# Side-chain swaps in an antibody Fv against a bacterial sorting domain protein

The target was the secretion system C-terminal sorting domain-containing protein from Bacteroidetes bacterium ADurb.Bin141.

Target sequence, possibly a single domain: MTVYPNPSTGKLNILFAKPIARGTIEIQSILGEKILKQNIYNRSEMVITPENISDGIYFVKVFDGNETLCRKLIIKH

Starting Fv, numbered sequentially along each chain: VH: EVQLVESGGGLVQPGGSLRLSCAASEITISGYAMRWVRQAPGKGLEWVSDITPSGNTRYADSVKGRFSISRDNSKNTMYLQMSDLRAEDTAVYYCARLNVRVLYGMDVWGQGTTVTVSS VL: DIQMTQSPASLSASVGDRVTISCQASQDMEQVVNWYQHKPGRAPKLLIFDASRLHTGVPSRFSGSGSGTHFTLTISSLQPEDIATYYCLQFSYTGVTFGGGTKVEIK

Predicted complex (target, then binder):
Amino acid sequence: MTVYPNPSTGKLNILFAKPIARGTIEIQSILGEKILKQNIYNRSEMVITPENISDGIYFVKVFDGNETLCRKLIIKH
Amino acid sequence: EVQLVESGGGLVQPGGSLRLSCAASEITISGYAMRWVRQAPGKGLEWVSDITPSGNTRYADSVKGRFSISRDNSKNTMYLQMSDLRAEDTAVYYCARLNVRVLYGMDVWGQGTTVTVSS
Amino acid sequence: DIQMTQSPASLSASVGDRVTISCQASQDMEQVVNWYQHKPGRAPKLLIFDASRLHTGVPSRFSGSGSGTHFTLTISSLQPEDIATYYCLQFSYTGVTFGGGTKVEIK
């Protein structure tokens, strides 16, 4: 999984290594605060712009139906 | 000058309860995550708990179910409610503010308050 | 939960010596690693954040490096005021872990 840009000003492009038929994506702050969670249906990529996201360090967590992949994300406006 | 002041420490018997306060002055806690860190006599620093600006909480396993962190932004104060205290909870308790500009570094600390759990 | 193994537990060095302290994470969770200085009777002080970034007001003889599971704090020329215990700290969404500390003394 690739997340760019990183650092980001808010907009995230997410590329999966293989298409995901059914899964979830979750963004969580490094302090454990949940920012968003969305379902993934038949996609190889997504574009996400979380509302009102503050500067900080986050994790992007993708469940592909079998395993969870995680990437560190830096938001800096 | 002192920007964070802990209070409420003291001597307490095992099984007892104690409430610590961390009052901020000249700085705000609103919009900042806050943390408790303790140091038992002769031991290193240990994370106890933190609380986000929105009130999400995390606890070390050693205190989970016994301690409760909270905040009152209108009073510029963070709290640690400690229950079922044990000898191993004896420590100096520090509060700290986390700063996102230093990637959640604890850049402001209080001077500490001492909790002694003894018969 | 991530454990941080810090070494050495203590060291003794002469003024002007180069000192290196290491910290090993039990696994790579893309954790953030910071370094703190703690002198007896005082509050801890932030030295280094995000492995290598020097906090404002910290002398330039302090530096940090590392990524993944291996992190170091270096004092390029030890000074008498650097007598303290030094802690690495990791944090991730799962929690916060200090290393065991490294006590630095002057010979």

All structures and changes in binding described here were predicted by computation, and none was measured.

1. The first variant was VH Ala33Asn + VH Thr52Glu + VH Tyr104Val. In the starting design, the initial baseline, Ala33 in CDR-H1 grazed target Leu31, Thr52 in CDR-H2 lay against target Leu31 and Glu33, and Tyr104 in CDR-H3 covered target Ile30, Leu31, Gly56 and Ile57. The variant was predicted to bind more weakly and was dropped. It could not be placed reliably on the target, but removing a broad ring from a hydrophobic patch was one plausible cost.

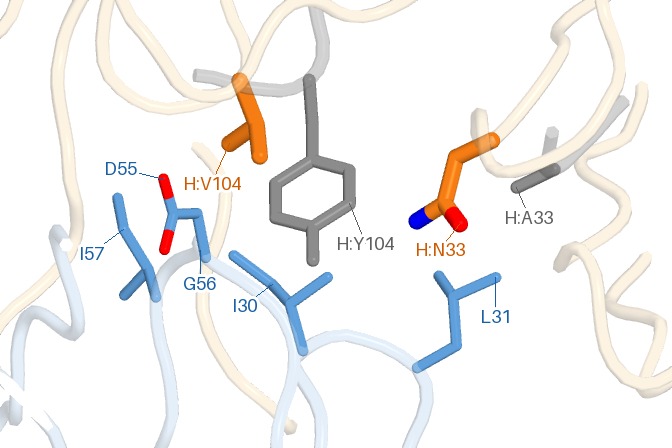
VH Tyr104Val and VH Ala33Asn near target Ile30, Leu31 and Ile57, with old side chains gray, new ones orange and target residues blue. These views use one predicted model apiece and draw its polar contacts as dashes; the text follows the consensus of the predictions, so the two can differ.

2. Next came VH Tyr104Arg + VL Met29Leu + VL Glu30Asp. Tyr104 covered the same patch, while in CDR-L1, Met29 brushed target Phe59 and Glu30 touched target Lys72 and hydrogen-bonded to its backbone. The combination was predicted to be deleterious, so the baseline stood. No dependable complex emerged, although a charged arginine would probably suit the nonpolar patch poorly.

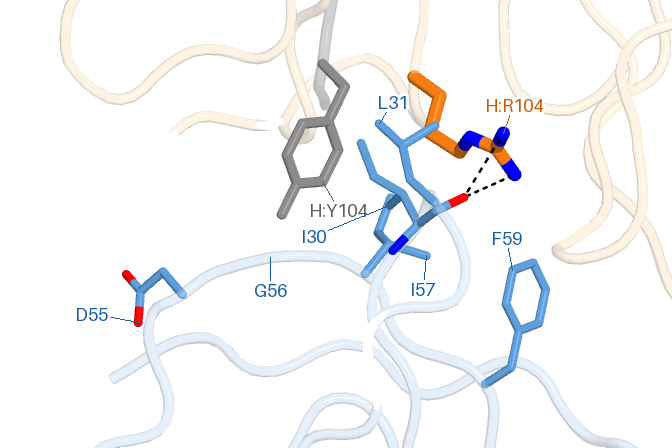
VH Tyr104Arg beside target Ile30, Leu31, Gly56 and Ile57.

3. VH Leu98Arg + VH Leu103Tyr + VL Tyr93Trp altered both CDR3 loops. Leu98 had rested on target Leu31, Leu103 on target Ile57, and Tyr93 on target Phe59. Weaker binding was predicted, and the swaps were discarded. The binding geometry was uncertain; charge beside target Leu31 may have hurt, but no swap could be singled out.

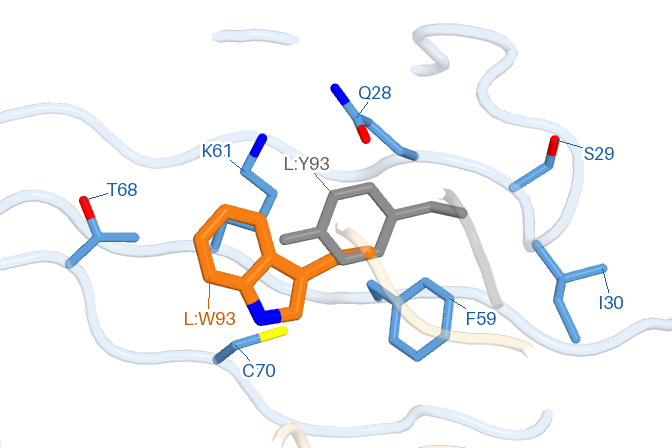
VL Tyr93Trp with target Gln28, Phe59, Lys61 and Cys70.

4. This variant combined VH Thr52Pro + VH Val100Asp + VH Tyr104Ser. Thr52 and Tyr104 had their starting contacts, both including target Leu31, and Val100 in CDR-H3 skimmed target Asp55 and Gly56. It was predicted to bind more weakly and was set aside. With no trustworthy pose, the possible causes included the lost ring, a proline constraining CDR-H2, and repulsion from target Asp55.

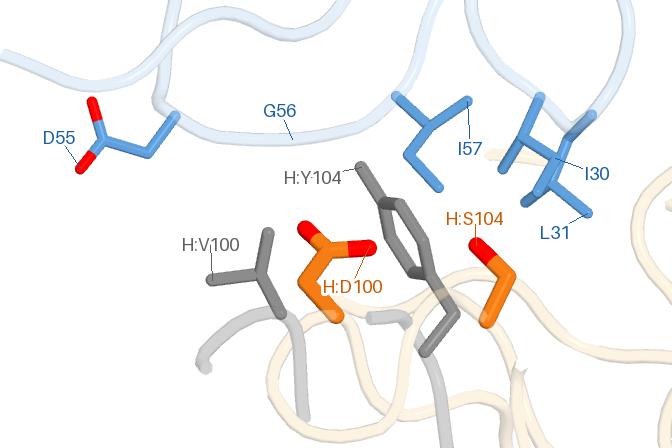
VH Tyr104Ser and VH Val100Asp near target Ile30, Leu31, Asp55 and Gly56.

5. VL Phe91Met replaced a CDR-L3 ring that sat against target Ile30. The swap was predicted to be beneficial and entered the baseline. Methionine kept the contact with target Ile30, while VH Leu98 lost its packing against target Leu31. The contacts alone did not explain the gain, though a flexible chain may fit around a branched isoleucine more easily than a rigid ring does.

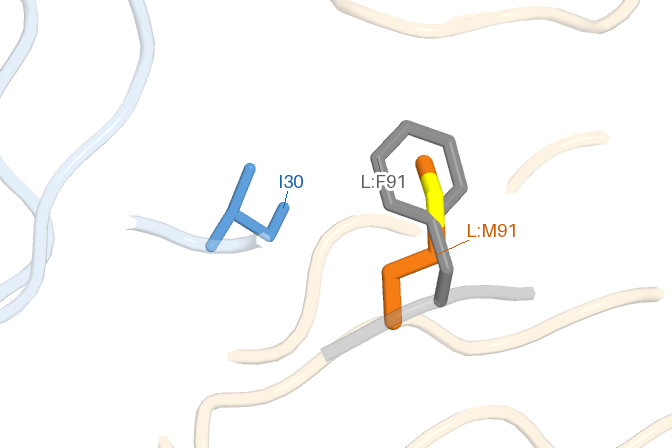
VL Phe91Met next to target Ile30.

6. VH Asn56Phe changed a CDR-H2 residue that leaned on target Glu33. This variant was predicted to bind more tightly and became the baseline. Phenylalanine spanned target Gly32 as well as Glu33. Elsewhere, VL Tyr93 reached target Gln28, and VH Thr52 no longer packed against target Glu33. Glycine leaves its backbone accessible, so the ring probably found a useful surface to lie across.

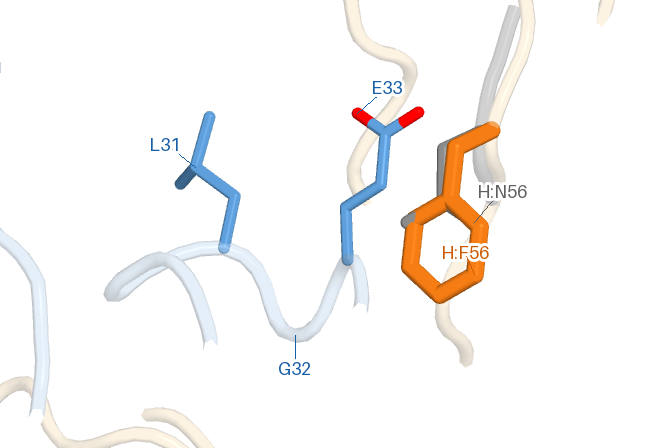
VH Asn56Phe with target Leu31, Gly32 and Glu33.

7. VL Ser92Val involved a CDR-L3 serine in marginal contact with target Ile30 and Phe59. It was predicted to be deleterious, and serine stayed. Valine engaged those residues no more closely. VH Leu98 regained target Leu31, but VH Arg58 lost a hydrogen bond to the backbone of target Ile30, and VL Tyr93 lost target Gln28. Branching close to the backbone may have shifted the loop and its neighbors.

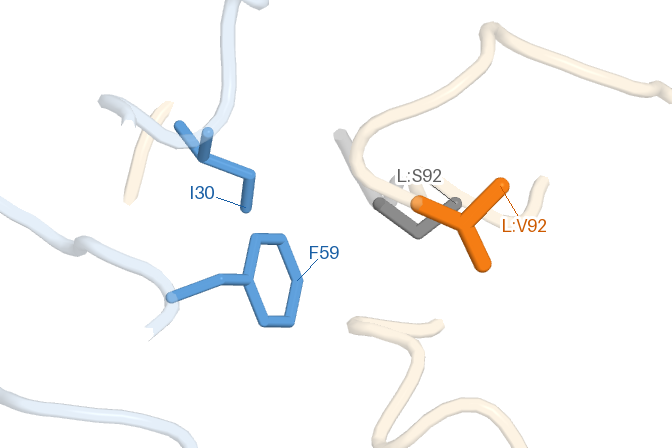
VL Ser92Val near target Ile30 and Phe59.

8. VL Met91Val shortened the recently adopted side chain resting on target Ile30. The prediction was weaker binding, so methionine was retained. Valine still met target Ile30 and VH Leu98 returned to target Leu31, but VH Arg58 lost its bond to the target Ile30 backbone and VL Glu30 stopped packing against target Lys72. Together with variant 5, this suggested that the position needed reach and flexibility as well as hydrophobicity.

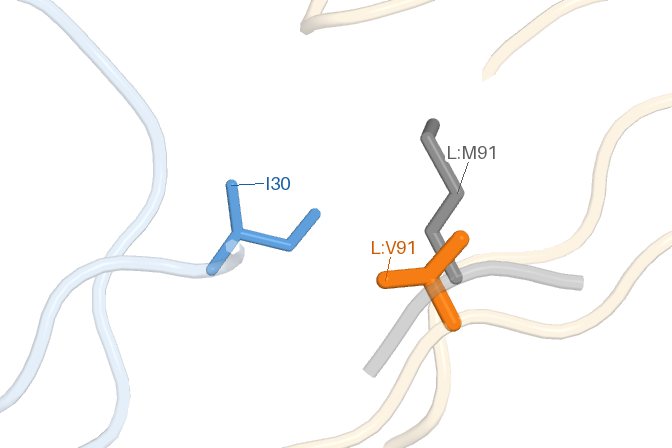
VL Met91Val beside target Ile30.

9. VL Ser92Asn put a larger polar residue where serine just reached target Ile30 and Phe59. The swap was predicted to be neutral and was not kept. Asparagine settled against target Phe59 without an evident net benefit. Unlike valine, it is polar and unbranched at the beta carbon, which may be why it was tolerated.

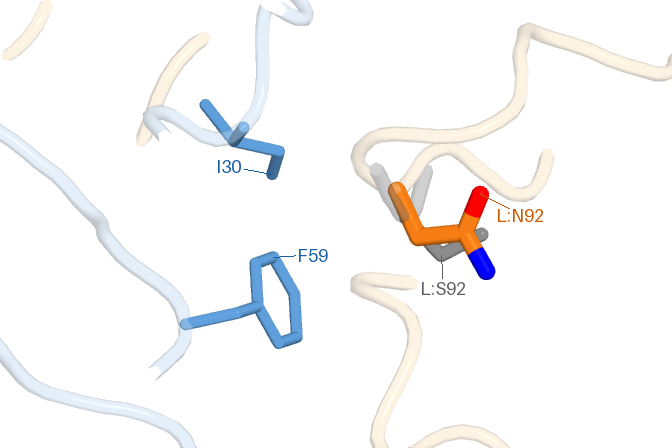
VL Ser92Asn with target Ile30 and Phe59.

10. In VH Gly31Asp + VH Thr52Ala + VL Gln31Gly, the two CDR1 residues had no consistent target contact, whereas Thr52 lay against target Leu31. Predicted binding was essentially unchanged, and the baseline remained. VH Asp31 found no steady partner, VH Ala52 grazed target Leu31 and Glu33, and VL Gly31 brushed target Phe59 and Lys72. VL Glu30 lost its packing against target Arg71 and Lys72. The individual effects may have been small or may have cancelled.

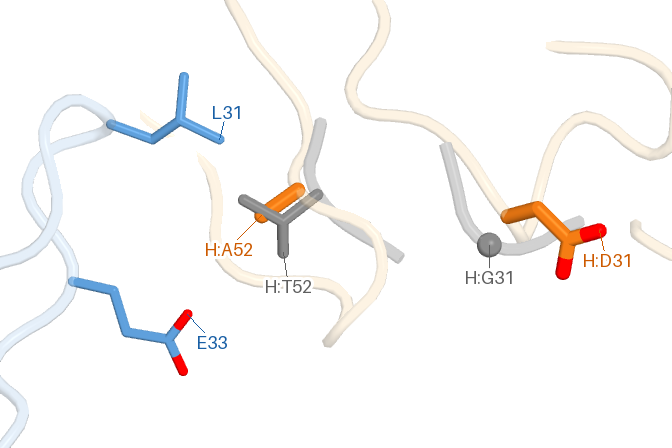
VH Thr52Ala and VH Gly31Asp, shown with target Leu31 and Glu33.

11. The next variant was VH Ser54Asp + VH Tyr104Lys + VL Tyr93Phe. Ser54 in CDR-H2 lightly touched target Glu33, Tyr104 covered the hydrophobic patch, and Tyr93 contacted target Gln28, Phe59 and Lys61. It was predicted to bind far more weakly and was rejected. No reliable structure was obtained. Lysine on the nonpolar patch and aspartate near target Glu33 were both plausible liabilities, but their effects could not be separated from that of the missing VL hydroxyl.

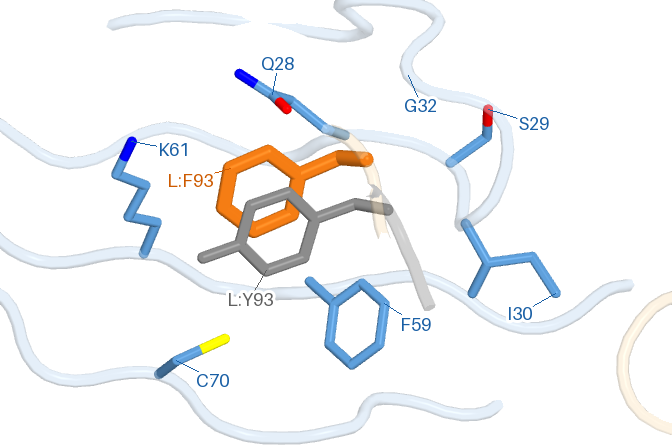
VL Tyr93Phe among target Gln28, Phe59, Lys61 and Cys70.

12. VH Tyr104Trp, on its own, enlarged the ring lying across target Ile30, Leu31, Gly56 and Ile57. The swap was predicted to be strongly deleterious, and tyrosine stayed. Tryptophan held target Ile30 and Leu31 but lost Gly56 and Ile57. Aromatic character was apparently not enough: tyrosine's particular shape seemed to bridge the two target segments, consistent with the poorer predictions for every other variant that replaced it.

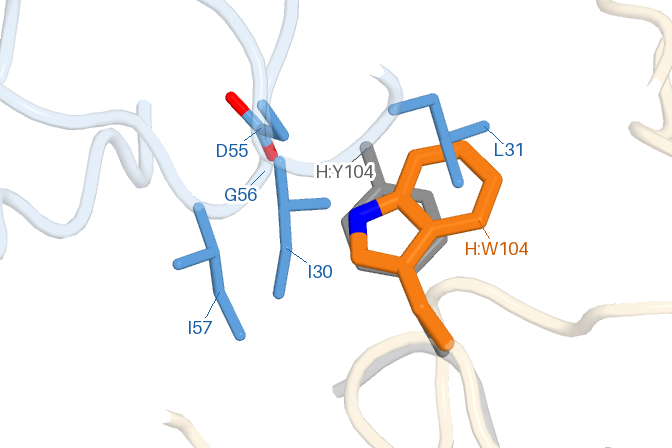
VH Tyr104Trp with target Ile30, Leu31, Gly56 and Ile57.

13. VH Arg35Ser removed a long CDR-H1 side chain that made only glancing contact with target Leu31. The variant was predicted to bind more weakly, so arginine was kept. Serine had no steady contact with the target. So small a change hardly explained the result; arginine may have supported the surrounding loops or supplied a favorable charge.

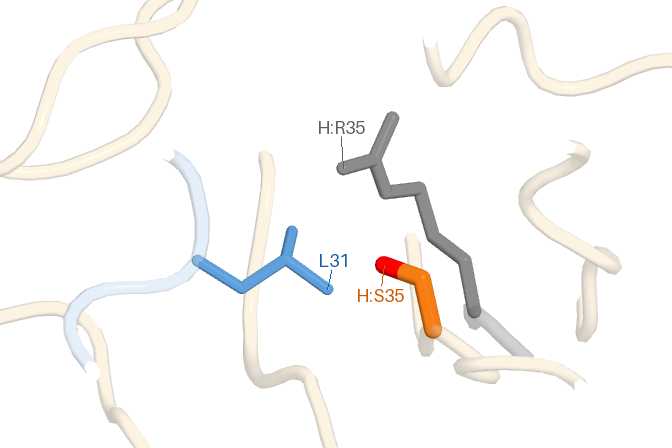
VH Arg35Ser, shown with target Leu31.

14. VL Glu30Asp shortened an acidic residue that lay against target Arg71 and Lys72, forming a salt bridge with the former and a hydrogen bond to the backbone of the latter. It was predicted to be neutral and was not adopted. Aspartate preserved the interactions with target Lys72 but lost Arg71. The salt bridge therefore seemed to add little, as often happens when water competes for the charges.

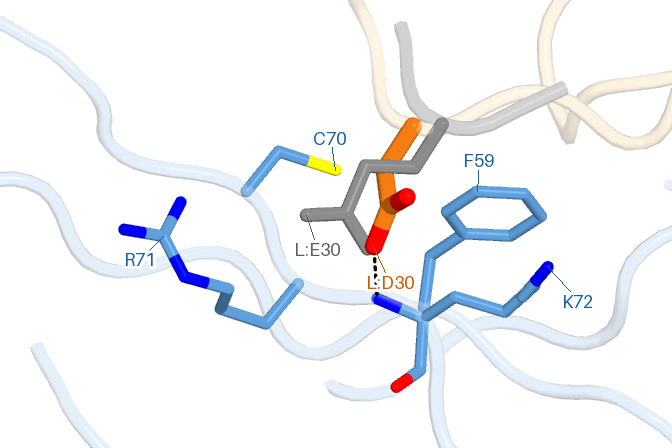
VL Glu30Asp near target Arg71 and Lys72.

15. VH Thr52Ala + VH Leu103His + VL Tyr93Trp changed three loops. Thr52 had rested on target Leu31, Leu103 on target Ile57, and Tyr93 on target Gln28, Phe59 and Lys61. Tighter binding was predicted, and all three swaps joined the baseline. VL Trp93 kept tyrosine's partners and added target Cys70, while VH His103 stayed on target Ile57. VH Ala52 only skimmed target Leu31 and Glu33, but VH Ala33 now pressed against that leucine. The larger ring's coverage may have helped, though no swap was isolated: with other partners, VL Tyr93Trp had appeared in a variant predicted to be deleterious, and VH Thr52Ala in one predicted to be neutral.

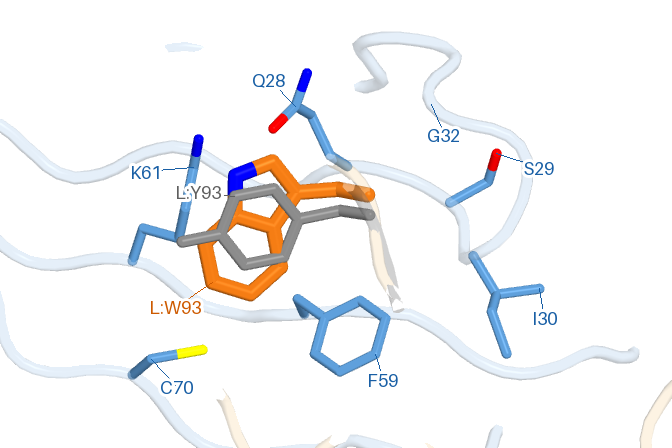
VL Tyr93Trp among target Gln28, Phe59, Lys61 and Cys70.

The best design overall was variant 15, carrying VH Thr52Ala + VH Asn56Phe + VH Leu103His + VL Phe91Met + VL Tyr93Trp. It was predicted to bind far more tightly than the start, with moderate confidence in the modelled interface.

Final sequence: VH: EVQLVESGGGLVQPGGSLRLSCAASEITISGYAMRWVRQAPGKGLEWVSDIAPSGFTRYADSVKGRFSISRDNSKNTMYLQMSDLRAEDTAVYYCARLNVRVHYGMDVWGQGTTVTVSS VL: DIQMTQSPASLSASVGDRVTISCQASQDMEQVVNWYQHKPGRAPKLLIFDASRLHTGVPSRFSGSGSGTHFTLTISSLQPEDIATYYCLQMSWTGVTFGGGTKVEIK

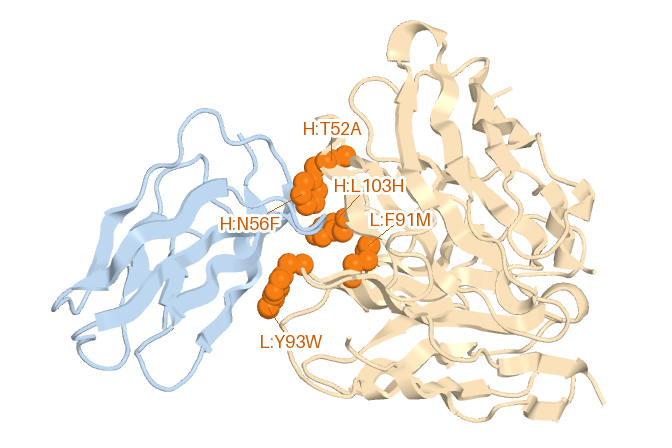
The whole final complex, with the target pale blue, the binder pale orange and side chains that differ from the start as orange spheres.

The predictions favored a binder that enclosed the target's Ile30 to Glu33 loop and covered the nearby strand bearing Gly56, Ile57 and Phe59. Tyrosine was preferred at VH 104 to bridge those segments, flexible methionine at VL 91 against target Ile30, and phenylalanine at VH 56 over target Gly32 and Glu33. Tryptophan at VL 93, histidine at VH 103 and alanine at VH 52 were favored as a set.

Polar residues completed the modelled interface. VH Arg58 hydrogen-bonded to the backbone of target Ile30 and Leu31, and VH Ser54 to target Glu33. Target Lys72 formed a salt bridge with VL Asp50 and a backbone hydrogen bond with VL 30, where either acidic residue had served.

The predictions argued against replacing VH Tyr104, even with tryptophan, against valine at VL 91 or 92, and against trimming VH Arg35 to serine. Less certainly, because such swaps came only in combinations, they disfavored new charges against the hydrophobic patch around target Ile30 and Leu31.